The binder covers the edge of a β-sheet in an archaeal TATA-box-binding protein, along with parts of the sheet's face and a neighboring helix. It is a 79-residue minibinder whose second strand pairs with the target's edge strand while its second helix lies against the sheet.

Target sequence: MAKSQSHDSALGKHIVLHPTYRVVNMVASADLSLELDLYGLARLSYDVDYEPEQFPGAILKIHEPKSALLLFKNGKIICTGARTEADVKRSIDQAIDLIKKYKKQQGKAK

Starting binder: DYEERAARSLERWGRRQLKAEFPDVNFEVGVEADPGGMFYVRVEARSDSAMSGADPRRLMALIVAVQAEILARFERALQ

Backbone model:
């Protein structure tokens, strides 16, 4: 006869040795030293979310390495969610690539 | 030298903020600038046991907020 209470209990809390948990987060700041068209970047990429009424920067989602970039009009970038300096640099390179793609598109429109 | 003293001070400040809210969690905070002009804030949080009771979402939210404040203060200190 099965009882649901055995499945509802937090199994292991009473008999489990306490494993250590480790959380690592790295936040980095960089300056591209150029002004960014955040609306333009958001139109170019579905990974860019820009709602200035809620937050003055755009949020660019990076899928590999998993991270997020906050992009500001003055060219400052904040990288969060990365675990290493190498991953921060890889994430920022992807933002630079997107910005270059946008500027190339603007050159064609002229 | 001034940059190093500012970084060490912000590390202590960050640890204090985190420890005040999560006294049962061990934190390591690292603040560095690299020669390319990037600033890094690394936080490691280690829970010794399940007795901490820390809500993972609250913990991460505080870590991010503290890191953002450290970055802002470090930038101002180096101007």
């Amino acid at each position: 006869m099965a009882k649901s209470q055995s499945h509802d209990s937090a199994l292991g809390k009473h008999i489990v040795l306490h494993p250590t948990y480790r959380v690592v987060n790295m936040v980095a700041s960089a300056d591209l030293s150029l002004e960014l068209d955040l609306y333009g970047l958001a139109r170019l990429s579905y990974d860019v979310d820009y709602e200035p009424e809620q937050f003055p920067g755009a949020i660019l989602k990076i899928h590999e390495p998993k991270s997020a970039l906050l992009l500001f009009k003055n060219g400052k970038i904040i990288c969060t969610g990365a675990r290493t300096e190498a991953d921060v640099k890889r994430s920022i390179d992807q933002a630079i690539d997107l910005i270059k793609k946008y500027k190339k598109q603007q050159g064609k429109a002229k | 030298d001034y940059e190093e003293r500012a970084a060490r001070s912000l590390e202590r400040w960050g640890r204090r903020q985190l420890k005040a809210e999560f006294p049962d969690v061990n934190f390591e905070v690292g603040v560095e600038a690299d020669p390319g002009g990037m600033f890094y804030v690394r936080v490691e949080a280690r829970s010794d046991s399940a007795m901490s009771g820390a809500d993972p979402r609250r913990l991460m939210a505080l870590i991010v907020a503290v890191q953002a404040e450290i970055l802002a203060r470090f930038e101002r200190a180096l101007q």

All structures and binding changes here are computed rather than measured, reflecting how a structure prediction model rates each variant's interface. Mutations are always in the binder, and each variant is built on and compared with the best design so far, called the template.

## Variant 1: E75Q

E75, on the binder's second helix, hydrogen-bonds to target S29 and forms a salt bridge with target K76. With glutamine there, predicted binding is essentially unchanged, and the template stays. Q75 keeps the hydrogen bond but loses the salt bridge, suggesting that the charge contributes little.

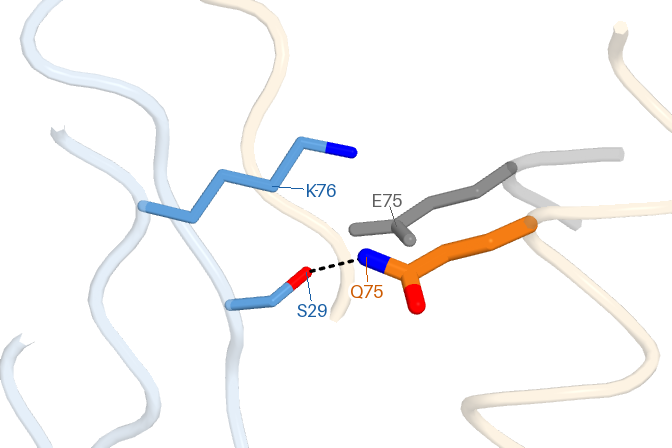
E75Q near target S29 and K76, with the old side chain in gray, the new one in orange and target residues in blue. Each close-up shows one of several predicted models, with close polar atoms joined by dashes; the text counts only contacts that most of the models share.

## Variant 2: E44W/A45F

On the pairing strand, E44 forms a salt bridge with target R22 and rests on target V24, while A45 makes a backbone hydrogen bond with target V23. Making both aromatic reduces predicted binding. The model cannot place this variant reliably, so the lost salt bridge and added bulk are only possible causes.

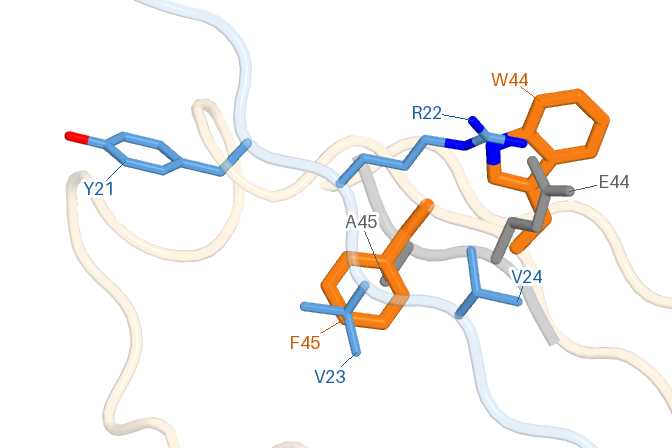
E44W/A45F laid onto the template's pose, beside target Y21, R22, V23 and V24.

## Variant 3: Y40V/S47A

Y40 lies against target M26, A28, E85 and V88, spanning strand and helix. S47 touches target Y21 and bonds to its backbone. Shrinking both is computed to be unfavorable, and the binder's position becomes uncertain. Valine may be too short to fill the tyrosine's space, though this pair cannot separate the two effects.

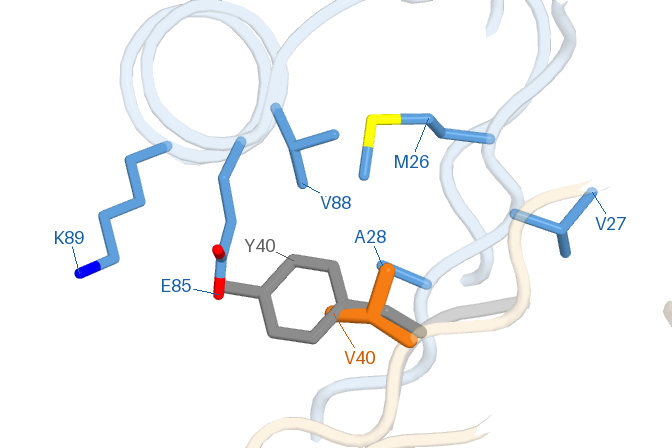
Y40V among target M26, A28, E85 and V88.

## Variant 4: A68F

A68, on the second helix, has no consistent contact with the target. Phenylalanine greatly improves predicted binding, and this variant becomes the template. The ring reaches target V27, L70 and I78, probably burying a hydrophobic patch on the sheet that alanine is too small to cover.

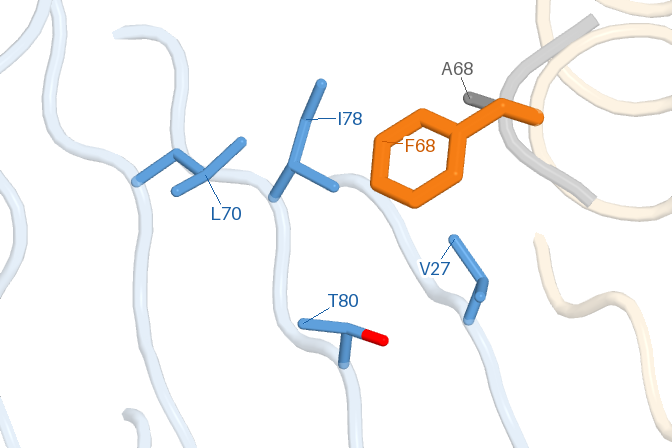
A68F with target V27, L70, I78 and T80.

## Variant 5: P56F/L71T

In the same helix, P56 makes no lasting target contact, while L71 leans on target S29. Predicted binding drops sharply for the pair, and no dependable pose emerges. Threonine is shorter, more polar and less suited to helices than leucine, but the new phenylalanine could also be responsible.

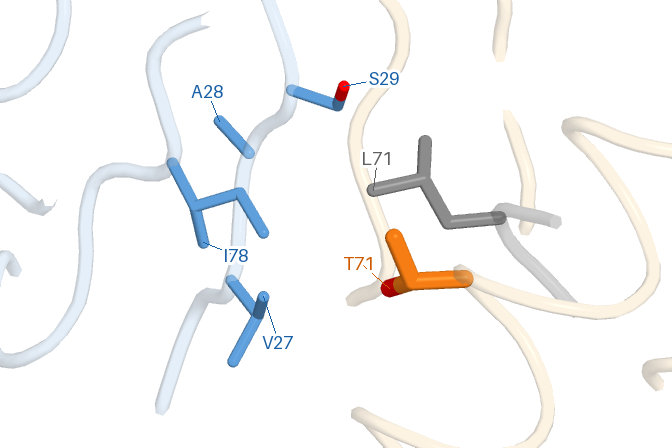
L71T near target V27, A28, S29 and I78.

## Variant 6: S49N

S49 sits in a binder loop, grazing target H18, P19 and Y21. Asparagine leaves predicted binding about the same and is not kept. N49 brushes only target H18, as might be expected of a peripheral position.

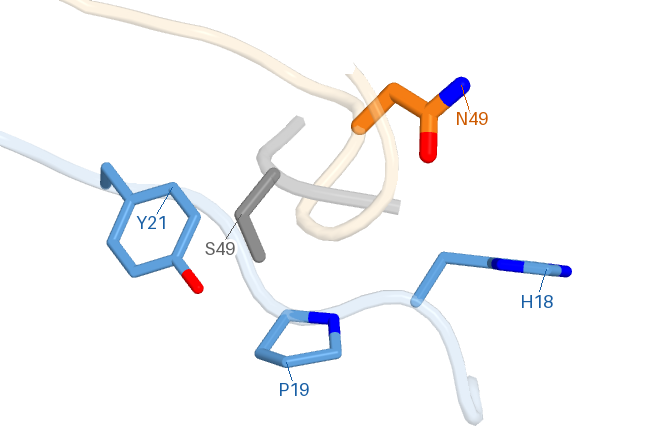
S49N beside target H18, P19 and Y21.

## Variant 7: R42I/E75Y

R42 rests on target M26, close to the like charge of target R22, and E75 engages target S29 and K76. The double mutation is computed to be strongly unfavorable, leaving the pose unresolved. Any relief of charge repulsion seems outweighed, perhaps by lost arginine packing or a poorly fitting tyrosine.

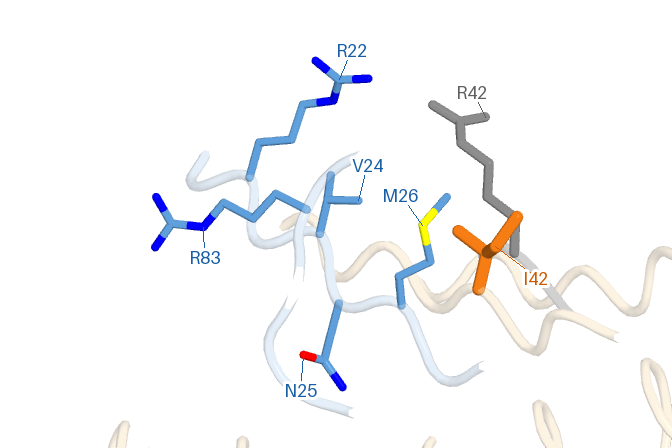
R42I with target R22, V24, N25 and M26.

## Variant 8: Y40L/V41I

Y40 contacts target M26, A28, E85 and V88, and V41 pairs with the backbone of target V27. Predicted binding is improved, so both mutations join the template. L40 retains target M26 and E85, I41 keeps the backbone bond, and binder M38 shifts its contacts from target A30 and I92 to A28 and V88. Leucine may let its neighbors settle better, or isoleucine may add useful hydrophobic bulk; neither is tested alone.

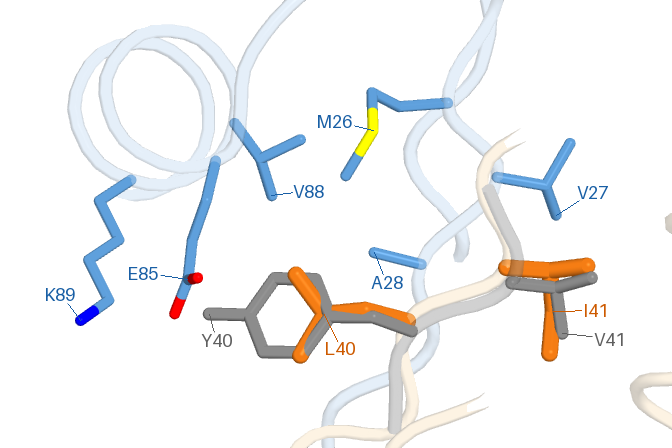
Y40L/V41I among target M26, V27, A28, E85 and V88.

## Variant 9: I41W/F68L

I41 bonds to the backbone of target V27, while F68 covers target V27, L70, I78 and T80. Together these substitutions greatly reduce predicted binding. No trustworthy pose results, but tryptophan could crowd the paired strands, and leucine could leave part of the hydrophobic patch bare.

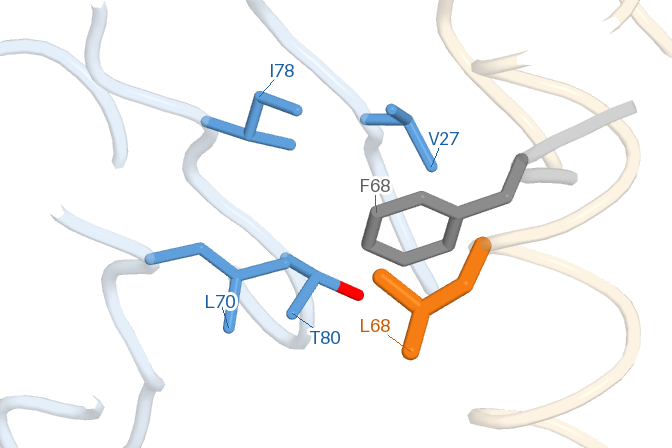
F68L with target V27, L70, I78 and T80.

## Variant 10: G37N

G37, at the near end of the pairing strand, only skims target S29. Asparagine makes no appreciable difference to predicted binding, so glycine stays. N37 lightly touches target S29 and A30, and binder S47 gains contact with target Y21, apparently too little to matter.

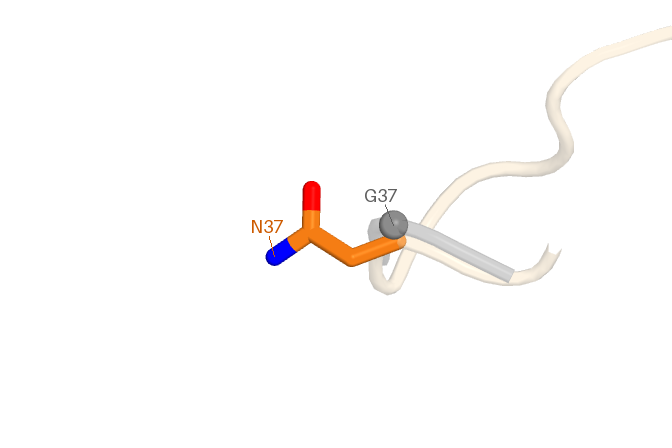
G37N, with no target residue close enough to be drawn.

## Variant 11: I41K

This mutation puts a charge at I41, the backbone partner of target V27. It is computed to be highly unfavorable, and the model finds no convincing placement. A likely reason is that lysine's charge is costly in the hydrophobic surroundings where the strands meet.

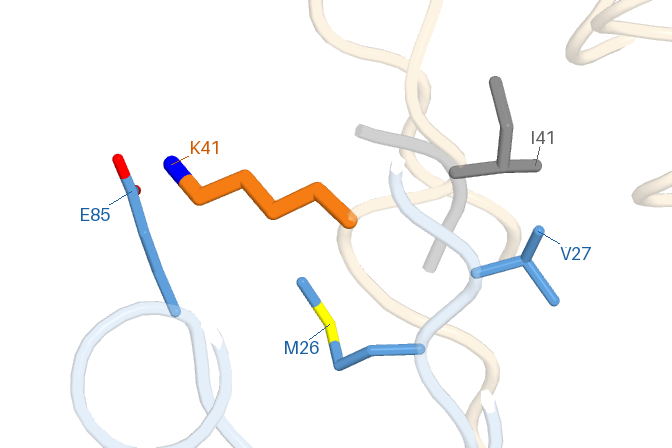
I41K overlaid on the template's pose, near target M26, V27 and E85.

## Variant 12: V43Y

Two residues along, V43 pairs with the backbone of target N25. Predicted binding falls steeply with tyrosine, and the pose is uncertain. Strand side chains alternate sides, so binder positions 41 and 43 share a face that may lack room for large rings.

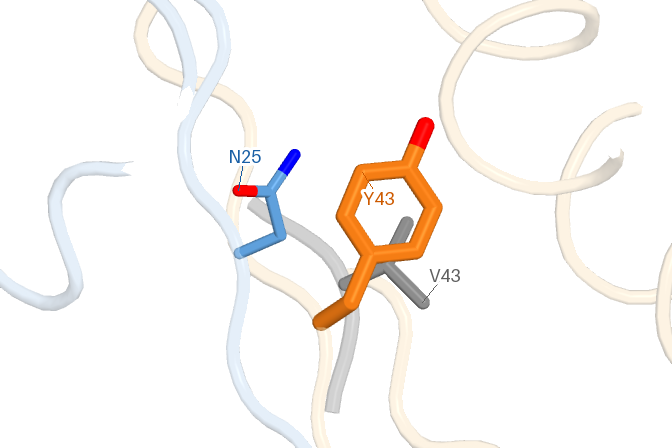
V43Y laid onto the template's pose, next to target N25.

## Variant 13: F39I/P56Q

F39 both touches target S29 and bonds to its backbone, while P56 scarcely reaches target Y21. The pair improves predicted binding and is carried forward. I39 keeps only the backbone bond, Q56 now rests against target Y21, and binder M38 loses contact with target V88. The gain could come from glutamine's new contact, isoleucine's preference for strands, or both.

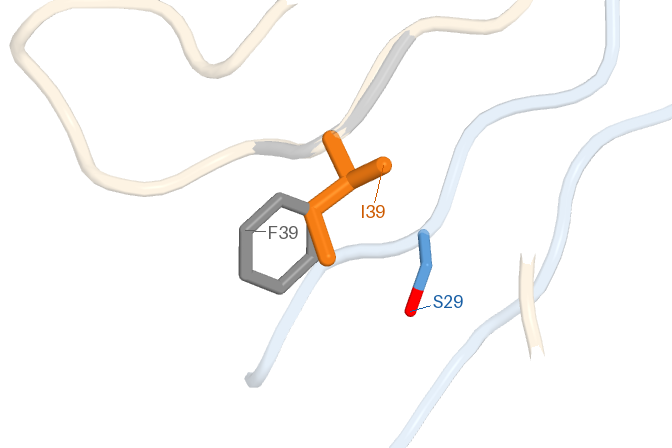
F39I beside target S29.

## Variant 14: S47A

In this template, S47 makes backbone hydrogen bonds with target T20 and Y21. Predicted binding holds steady with alanine, which is not adopted. A47 keeps the bond to target Y21, and the serine hydroxyl appears dispensable. That points to Y40V as the likelier problem in variant 3, although the template differs.

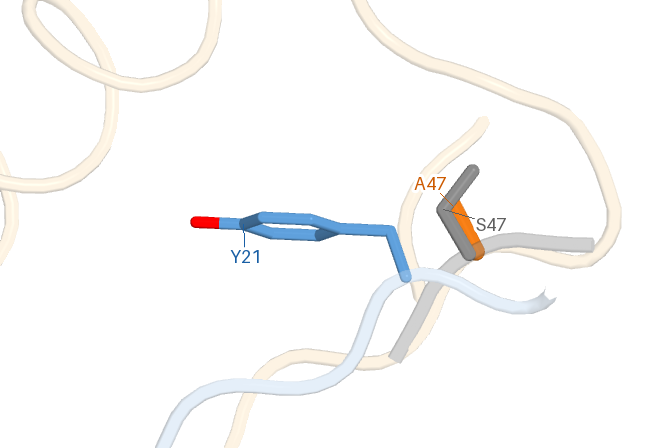
S47A beside target Y21.

## Variant 15: A45R/F68M

A45 pairs with the backbone of target V23, and F68 spans target V27, L70, I78 and T80. Changing both is computed to be very unfavorable. R45 keeps its backbone bond and adds packing against target V23, but M68 reaches only target I78, and binder M51 and Q56 lose target Y21. Uncovering the patch is a plausible cause, though arginine may also disturb the fit.

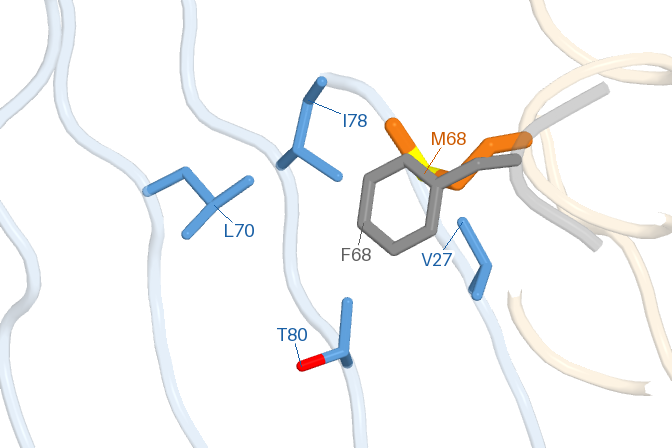
F68M with target V27, L70, I78 and T80.

## Variant 16: L40M/Q67R

L40 touches target M26, A28 and E85. Q67 lies against target N25 and V27, hydrogen-bonding to both the backbone and side chain of that asparagine. Predicted binding is greatly reduced. M40 adds contact with target V88, but R67 loses the backbone bond, and binder F68 parts from target L70 and I78. The longer arginine may displace the helix, though methionine's role cannot be excluded.

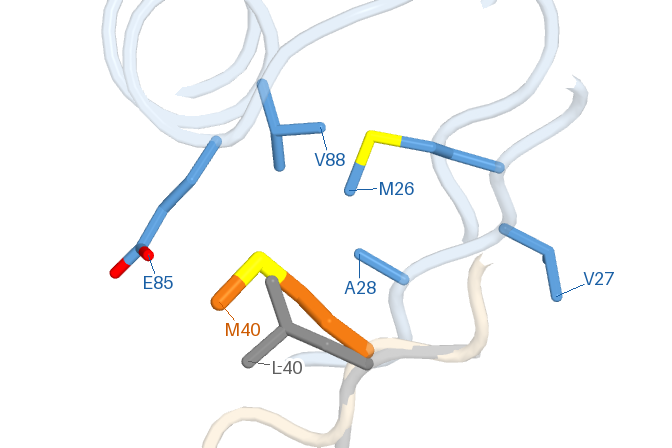
L40M among target M26, A28, E85 and V88.

## What the predictions favor

The best design overall is variant 13, carrying F39I/Y40L/V41I/P56Q/A68F. Its interface is modelled with confidence, and its predicted binding is greatly improved over the start.

Final binder: DYEERAARSLERWGRRQLKAEFPDVNFEVGVEADPGGMILIRVEARSDSAMSGADQRRLMALIVAVQFEILARFERALQ

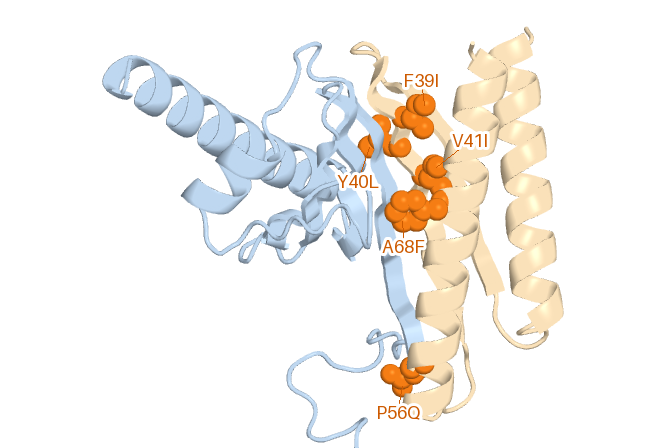
The final complex, with the target in pale blue, the binder in pale orange and side chains that differ from the start as orange spheres.

The predictions favor a binder that extends the target's sheet, with the backbone at binder positions 39, 41, 43, 45 and 47 pairing along target S29 to T20. Modest side chains suit this row: isoleucine at 39 and 41, valine at 43, alanine at 45, and serine or alanine at 47. On the strand's other face, leucine at 40 bridges target M26 and E85, and binder E44 meets the charge of target R22.

On the helix, the clearest preference is phenylalanine at 68, covering target V27, L70, I78 and T80. The best design surrounds it with glutamine at 67 to hydrogen-bond with target N25, leucine at 71 for packing, and a hydrogen-bond partner for target S29 at 75, where charge seems optional. Glutamine at 56 adds contact with target Y21.

The predictions argue against lysine at 41 and tyrosine at 43. Evidence from paired mutations also cautions against bulky residues at 41 and 45, valine at 40, arginine at 67, and giving up the aromatic ring at 68.